The target is an N-acetylmuramoyl-L-alanine amidase from Rhodobacterales, possibly just one domain of it.

Target sequence: MVVLHYTAMDSAEGARDWLCNPQAEVSAHYVLAEDGRLWQLVREADRAWHAGAGSWGACADVNSASVGIEIANTGYHPFPEPQISVLEQLLAGILQRWSIRPERVVGHSDTALGRKIDPGGRFDWRRLARRGLAVWPEGRAEPGDFYRDAVRFGYAPDAAEDDVLRAFRMRFRPWADGPLTDEDASLMAELAAKWPAPAATA

Starting nanobody, numbered sequentially along the chain: QVQLQESGGGLVQAGGSLRLSCKASGIILSEYSTTWYRQAPGKERELVALITTSGNTATVDSVKGRFTISRDNVQNTVYLEMNNLKPEDTAVYYCNALNIDTRRDYWGQGTQVTVSS

Backbone model:
Amino acid sequence: MVVLHYTAMDSAEGARDWLCNPQAEVSAHYVLAEDGRLWQLVREADRAWHAGAGSWGACADVNSASVGIEIANTGYHPFPEPQISVLEQLLAGILQRWSIRPERVVGHSDTALGRKIDPGGRFDWRRLARRGLAVWPEGRAEPGDFYRDAVRFGYAPDAAEDDVLRAFRMRFRPWADGPLTDEDASLMAELAAKWPAPAATA
Amino acid sequence: QVQLQESGGGLVQAGGSLRLSCKASGIILSEYSTTWYRQAPGKERELVALITTSGNTATVDSVKGRFTISRDNVQNTVYLEMNNLKPEDTAVYYCNALNIDTRRDYWGQGTQVTVSS
Repeated sequence: MVVLHYTAMDSAEGARDWLCNPQAEVSAHYVLAEDGRLWQLVREADRAWHAGAGSWGACADVNSASVGIEIANTGYHPFPEPQISVLEQLLAGILQRWSIRPERVVGHSDTALGRKIDPGGRFDWRRLARRGLAVWPEGRAEPGDFYRDAVRFGYAPDAAEDDVLRAFRMRFRPWADGPLTDEDASLMAELAAKWPAPAATA
Repeated sequence: QVQLQESGGGLVQAGGSLRLSCKASGIILSEYSTTWYRQAPGKERELVALITTSGNTATVDSVKGRFTISRDNVQNTVYLEMNNLKPEDTAVYYCNALNIDTRRDYWGQGTQVTVSS
């Protein structure tokens, strides 16, 4: 799978330097600057230490199963068009090389429930989905059990319900607040029906 | 049927310049995202530069300011202008054209660039 991050730093150079620092004990496969500069810090075949503790579907070792992309952004500003254009090309290449389906492109907030919020509510997941690089629900399903459907889609089954709802909304409904609604449940029902996470292998 | 042909490689002294070309037949390169890769002996293939269908470009930091990617739609060709070449730029350079929507891609056979000190 692919896990998208933001750097939460003022500069892409600072983020690159931090991710190359052995004392930081973190790394990523790619860093992508706002102006289109790109670093590959780890080979795609090698493990990078970008995801920490978390899961997606049956995968509990996200670092070993994923390519991590750090997108230079403070978390408080929009992502520039040149950066997202380059990301789309980079991501399409990764998906093709590793035969990764679009439903396996997730945010760090999706894998690390209650702990991480990147790539944040300003990240344009719908734009990626229009290019087949992620998934986006059309909102035509009947509402179901939101938390059961969330687990079917890939969210951790033992996570706090509020953490699941916040992570889902950061990605799919960043404008929404307050308690769970039928709109949340309808979108999650569609996600779970169209793009369920694989069951654990036997 | 579909072919990408790289050319313009060769032997050059450090500080010199080369222009690589990736000419396509069977596809229209302006409809594809194009990436230059390189592979040095004993190393993994690495991304060098890319140009999107909309004309946005990216280069890896190690070549920023020295390499420039561009596209000529009339000639159906993508170029890599390489200036201030260094021995560490020695590699086989490959052109890749990728349709983001279909994930269909094509590779050239590569062109050798050798930078002597």

Every structure and binding change described here was predicted by a computational model, and none was measured.

The first round mutated the nanobody's Leu98 to Ser and Ile100 to Asp, both in CDR3, and computed binding fell sharply. Leu98 had rested on the target's Ala92, and Ile100 against its Glu88, Gln89, Ala92 and Arg131. The model could no longer place the binder reliably, perhaps because small polar side chains covered this helical surface poorly.

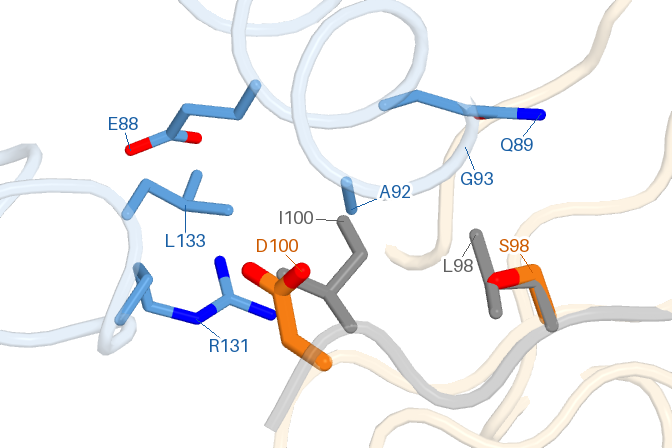
Leu98 to Ser and Ile100 to Asp, overlaid on the earlier pose near Ala92 and Arg131, with old side chains gray, new ones orange and target residues blue. The close-ups each come from a single predicted structure, whose polar contacts are dashed; a bond that most other predictions lack is treated as absent in the text.

Round two combined Thr34 to Gln, Leu50 to Ile, Thr57 to His and Leu98 to Met, leaving the modelled interaction about as strong as before. Met98 extended from the target's Ala92 to Gly93 and Gln96, while Ile50 kept Gln89 but lost Val86. Position 34 retained its backbone hydrogen bond to Gln89, and position 57 stayed peripheral. The starting design remained the template.

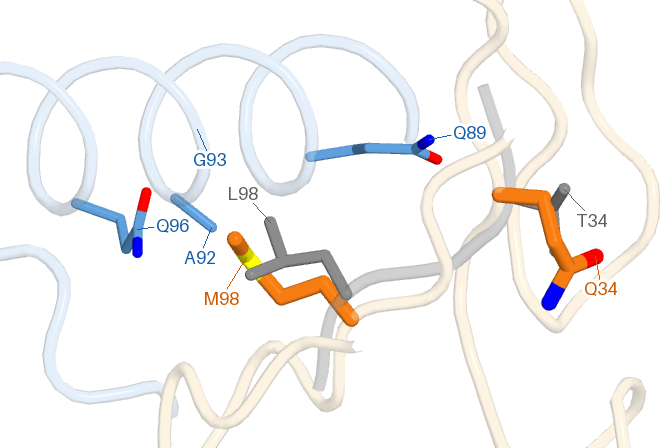
Leu98 to Met and Thr34 to Gln, with target Gln89, Ala92, Gly93 and Gln96.

Ser33 to Gln with Ile100 to Thr, in round three, gave a large predicted loss. Ser33, in CDR1, had hydrogen-bonded to the target's Gln89, and Ile100 lay against that same residue. No dependable pose emerged. Crowding at 33 or a smaller nonpolar surface at 100 could have been responsible.

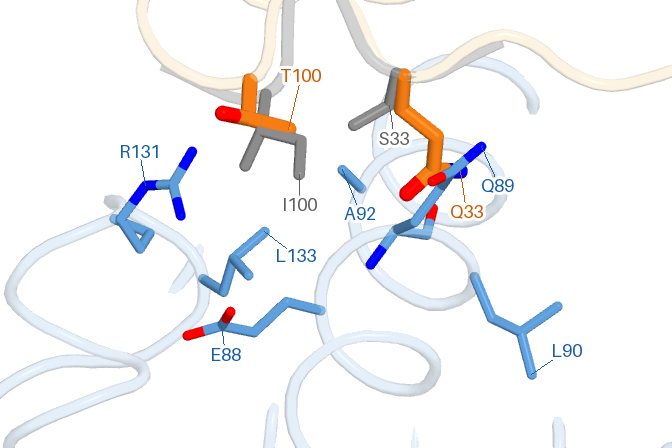
Ile100 to Thr and Ser33 to Gln on the earlier pose, around target Gln89 and Ala92.

Round four tried Leu98 to Ala alone, which the calculation disfavored, and the binding mode became uncertain. Alanine is nonpolar but probably too short to cover the target's Ala92 as leucine and methionine had.

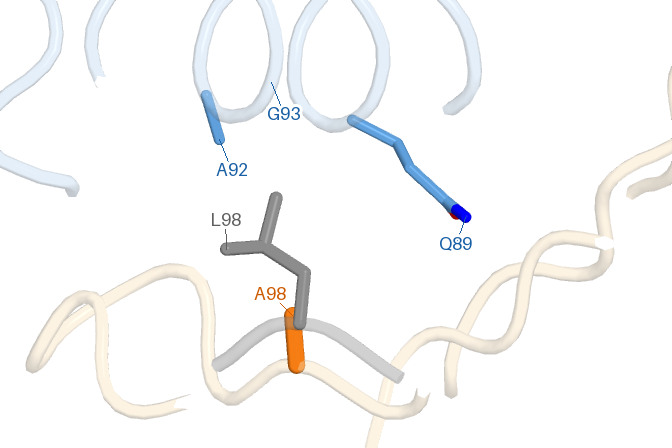
Leu98 to Ala beside target Gln89, Ala92 and Gly93.

In round five, Thr34 to Ile made the modelled interaction stronger and was carried into the template. Both residues hydrogen-bonded to the target's Gln89 through their backbone, so the contacts did not explain the gain. Isoleucine may have supported the nanobody's own fold near CDR1.

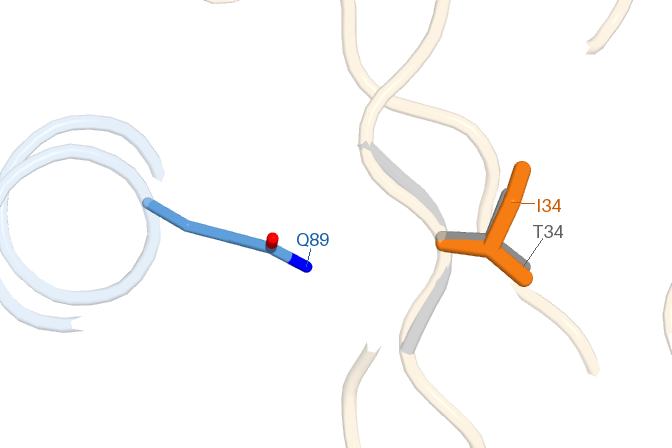
Thr34 to Ile near target Gln89.

Round six brought Leu50 to Gln, Ala58 to Tyr, Ile100 to Asp and Asp105 to Tyr. By the model, this variant was far less likely to bind, and its position was unresolved. In CDR2, Leu50 and Ala58 had both touched the target's Val86, while Asp105 only grazed Gln96. Making 50 and 100 polar plausibly cost hydrophobic contact, though the added tyrosines may also have been too bulky.

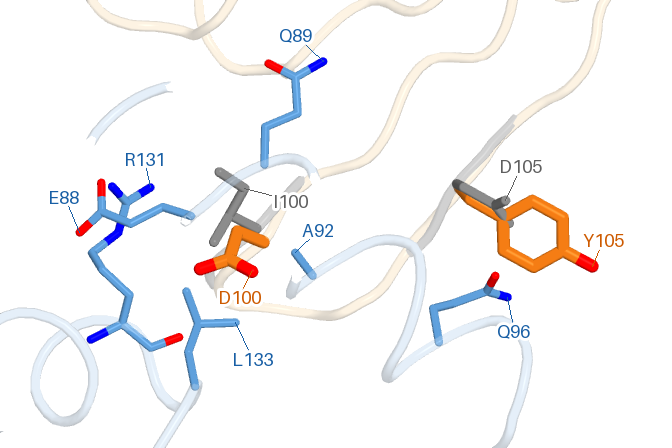
Ile100 to Asp and Asp105 to Tyr on the earlier pose, near target Ala92, Gln96 and Arg131.

Leu50 to Arg, the only mutation in round seven, sent computed binding steeply down. Leucine had nestled against the target's Val86 and Gln89, and with arginine the model found no convincing arrangement. A long, charged side chain seemed a poor fit for a spot that had accommodated leucine and isoleucine.

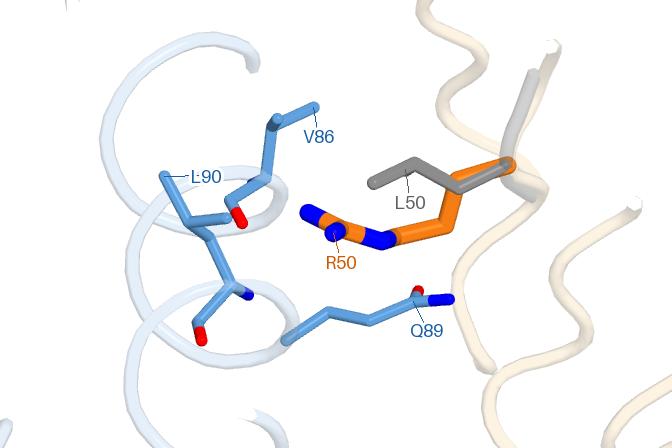
Leu50 to Arg on the earlier pose, facing target Val86, Gln89 and Leu90.

Round eight made Ser33 to Ala, Leu50 to Glu, Thr52 to Val and Asp101 to Thr, and was strongly disfavored by the calculation. It removed the hydroxyls through which Ser33 and Thr52 could bond to the target's Gln89 and Ser85, and the charge that paired Asp101 with Arg131. It also put a charge at position 50 again. With no trustworthy pose, these effects could not be separated.

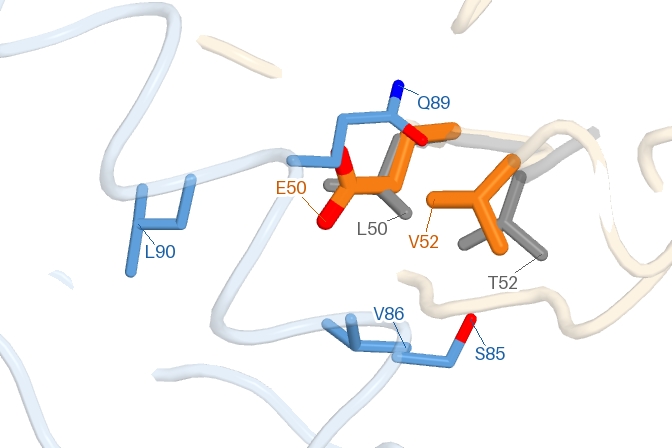
Leu50 to Glu and Thr52 to Val on the earlier pose, by target Ser85, Val86 and Gln89.

With Arg103 to His in round nine, the modelled interaction weakened. The CDR3 arginine had touched the target's Ala92 and hydrogen-bonded to the backbone of Arg131 and Gly132. Histidine kept the bond to Arg131 and leaned on Gly132 and Leu133, but lost the Gly132 bond and the Ala92 contact. Its shorter reach may have mattered.

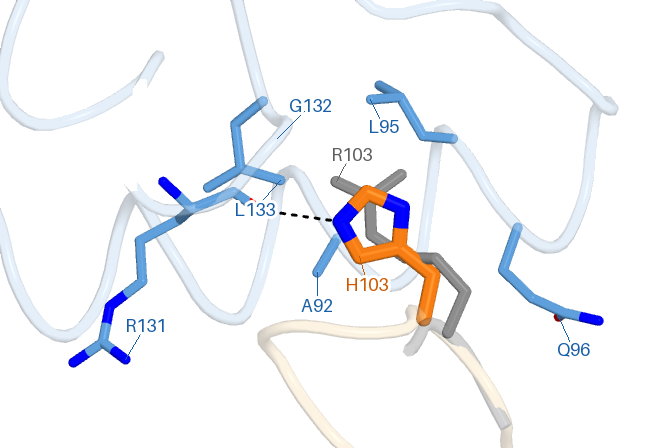
Arg103 to His, with target Ala92, Arg131, Gly132 and Leu133.

Round ten tried Arg103 to Lys, and computed binding held level, so the template kept arginine. Lysine preserved the bonds to the target's Arg131 and Gly132 and touched Ala92 and Gln96. A long, positive side chain of either kind appeared able to reach those backbone oxygens.

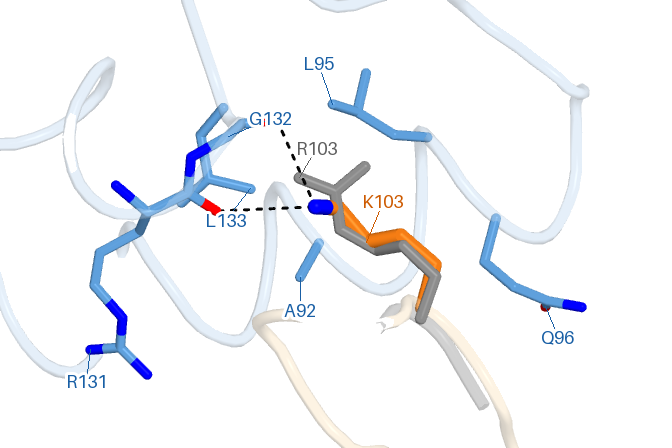
Arg103 to Lys, with target Ala92, Gln96, Arg131 and Gly132.

Round eleven combined Ser33 to Gly, Asn56 to Tyr, Thr59 to Ile and Arg103 to His for a predicted gain, and all four entered the template. Tyr56 gave up asparagine's hydrogen bond to the target's Ser85 but spread across Glu81, Pro82 and Ser85. Gly33 hardly reached Gln89, Ile59 lost backbone bonds to Gly36 and Leu38, and His103 again lacked the Gly132 bond, though it touched Ala92. An aromatic ring against proline was an attractive explanation, but Tyr56 was never tested alone.

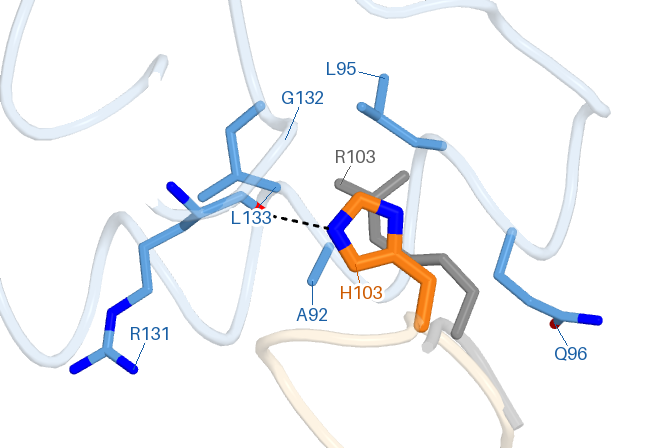
Arg103 to His among target Ala92, Arg131, Gly132 and Leu133.

Ile34 to Asp and Ile51 to Trp followed in round twelve, and computed binding went down. Both isoleucines had made backbone hydrogen bonds to the target's Gln89. Neither replacement held a lasting contact, and the binder's Thr35 lost its bond to Gln89 too, although Thr52 gained one to Ser85. These side chains probably faced into the nanobody, where charge or bulk could shift the backbone.

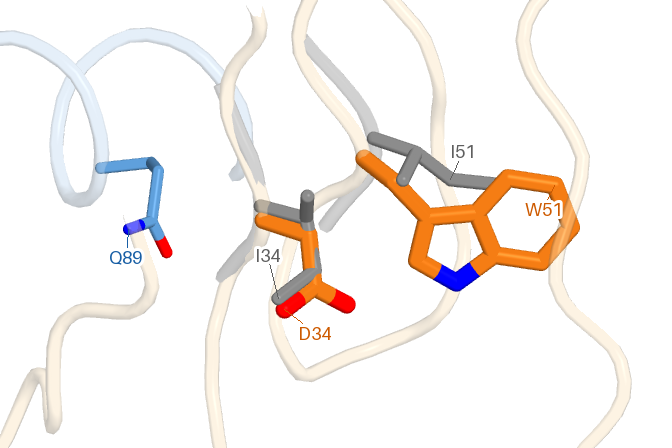
Ile34 to Asp and Ile51 to Trp near target Gln89.

Round thirteen paired His103 to Arg with Asp105 to Ser. The calculation favored the pair, and both joined the template. Arginine recovered the backbone bond to the target's Gly132, while serine lay against Gln96 as aspartate had. Elsewhere, the binder's Ile100 reached Leu133, and Leu98 bonded to Gln89 through its backbone as Ile34 and Thr35 let go. Arginine's return fitted round nine, but serine's share was unknown.

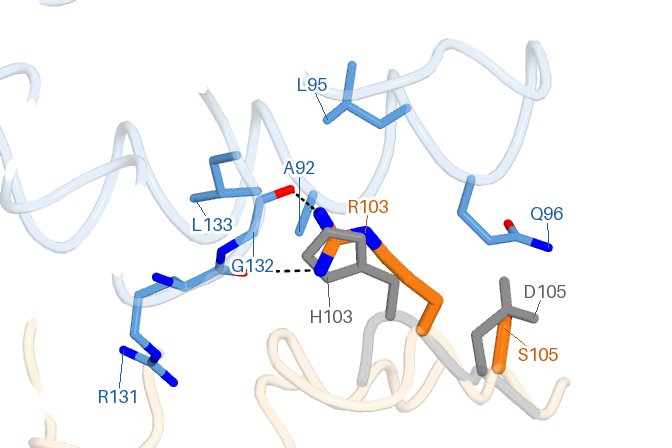
His103 to Arg and Asp105 to Ser, with target Gln96, Arg131 and Gly132.

In round fourteen, Leu50 to Tyr with Asp101 to Gln made binding much less likely, by the model, and left the pose in doubt. Tyrosine may have been too large for leucine's place against the target's Val86 and Gln89, and neutral glutamine could not keep the salt bridge to Arg131.

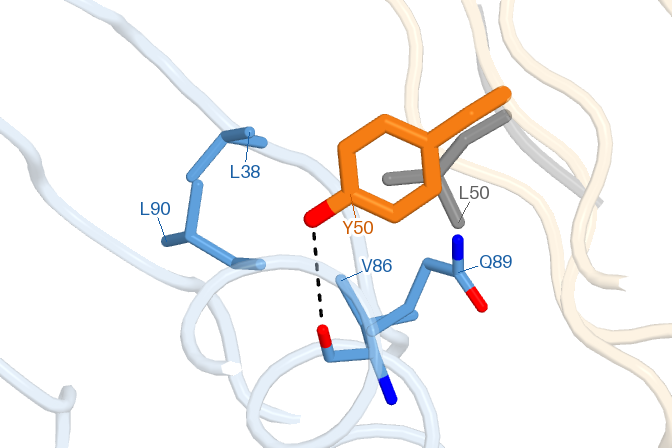
Leu50 to Tyr, with target Leu38, Val86, Gln89 and Leu90.

Round fifteen, Ile59 to Glu and Ile100 to Gln, produced a large predicted loss. Gln100 still touched the target's Glu88, Gln89 and Ala92 and hydrogen-bonded to Arg131, but no longer reached Leu133. Position 59 lost its backbone bond to Leu38, which Ile59 had been making in this template, and the binder's Lys64 lost its salt bridge to Asp35. Renewed bonds from Ile34, Thr35 and Ile51 to Gln89 evidently did not compensate.

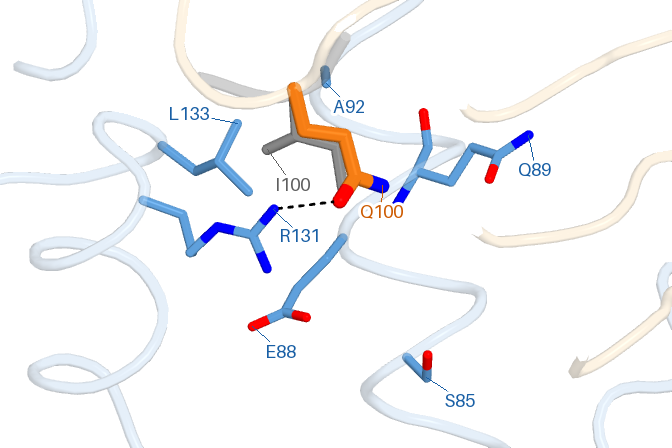
Ile100 to Gln, with target Glu88, Gln89, Ala92, Arg131 and Leu133.

Round sixteen introduced Tyr56 to Lys, Leu98 to Gln, Asp101 to Trp and Arg103 to Asn, and the modelled interaction became far weaker. The mutations removed the ring on the target's Pro82, the leucine on Ala92, and both charged side chains that gripped Arg131. The model settled on no clear placement, and no single mutation could be blamed.

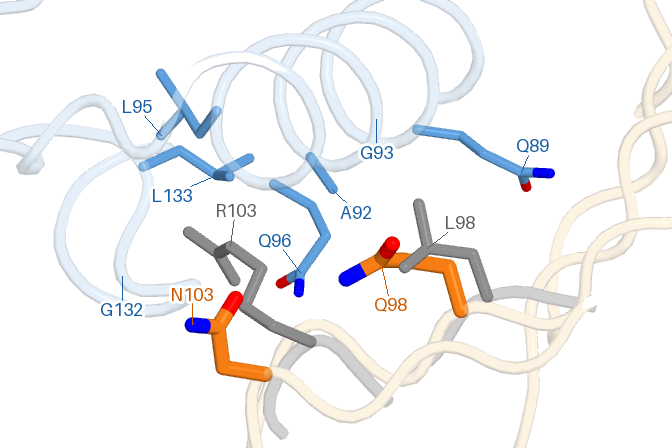
Leu98 to Gln and Arg103 to Asn, near target Ala92, Gln96 and Gly132.

Gly33 to Arg, Tyr56 to Leu, Ile59 to Thr and Leu98 to Tyr made up round seventeen, and computed binding dropped heavily, again without a reliable pose. Threonine had served at 59 before, so the others were likelier causes. Arg33 and Tyr98 may have crowded the target's Gln89 and Ala92, while Leu56 offered Pro82 no aromatic face.

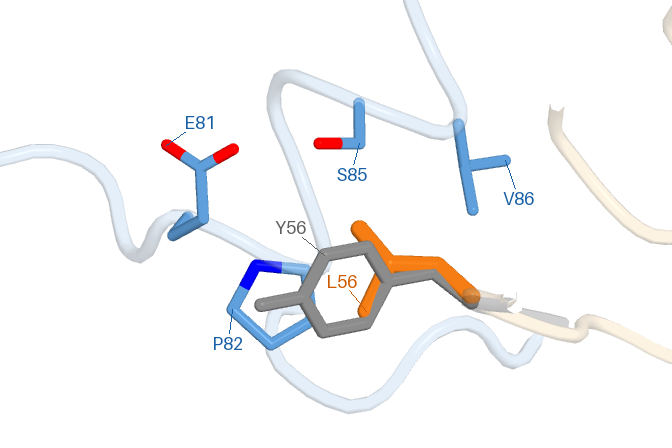
Tyr56 to Leu on the earlier pose, with target Glu81, Pro82, Ser85 and Val86.

The best design was the template from round thirteen, carrying Ser33 to Gly, Thr34 to Ile, Asn56 to Tyr, Thr59 to Ile and Asp105 to Ser. Its interface was modelled with confidence, and its predicted binding was far stronger than at the start.

Final nanobody: QVQLQESGGGLVQAGGSLRLSCKASGIILSEYGITWYRQAPGKERELVALITTSGYTAIVDSVKGRFTISRDNVQNTVYLEMNNLKPEDTAVYYCNALNIDTRRSYWGQGTQVTVSS

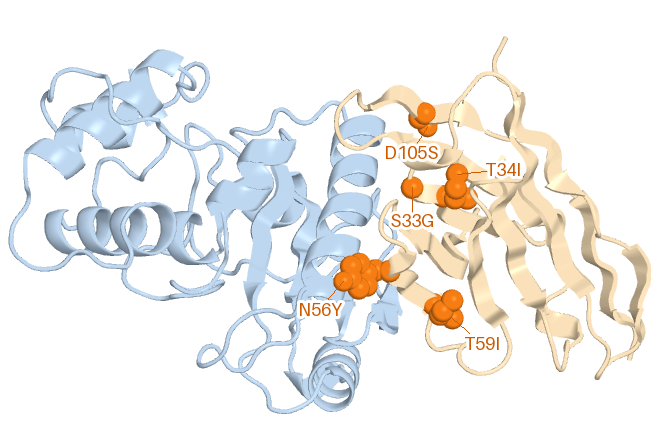
The final complex, target pale blue and binder pale orange, with side chains that differ from the start as orange spheres.

The predictions favored a binder that covers the target's helix from Glu81 to Gln96 with well-sized hydrophobic side chains. That meant a branched aliphatic residue at 50 by Val86 and Gln89, leucine or perhaps methionine at 98 over Ala92, and isoleucine at 100. Isoleucine also helped at 34, and tyrosine at 56 over Pro82 came with a favored combination.

Around that core, the favored designs kept Asp101 paired with the target's Arg131 and a long, positive residue at 103 for the backbone of Arg131 and Gly132. The binder's framework contributed too, with Tyr37 on Arg97, Glu44 on Arg43, and Leu47 and Asp61 on Leu38, though these were never varied.

The calculation argued most directly against arginine at 50, alanine at 98 and histidine in place of arginine at 103. Combined mutations also suggested avoiding polar residues at 100, bulk at 33, 50 or 98, and loss of the negative charge at 101.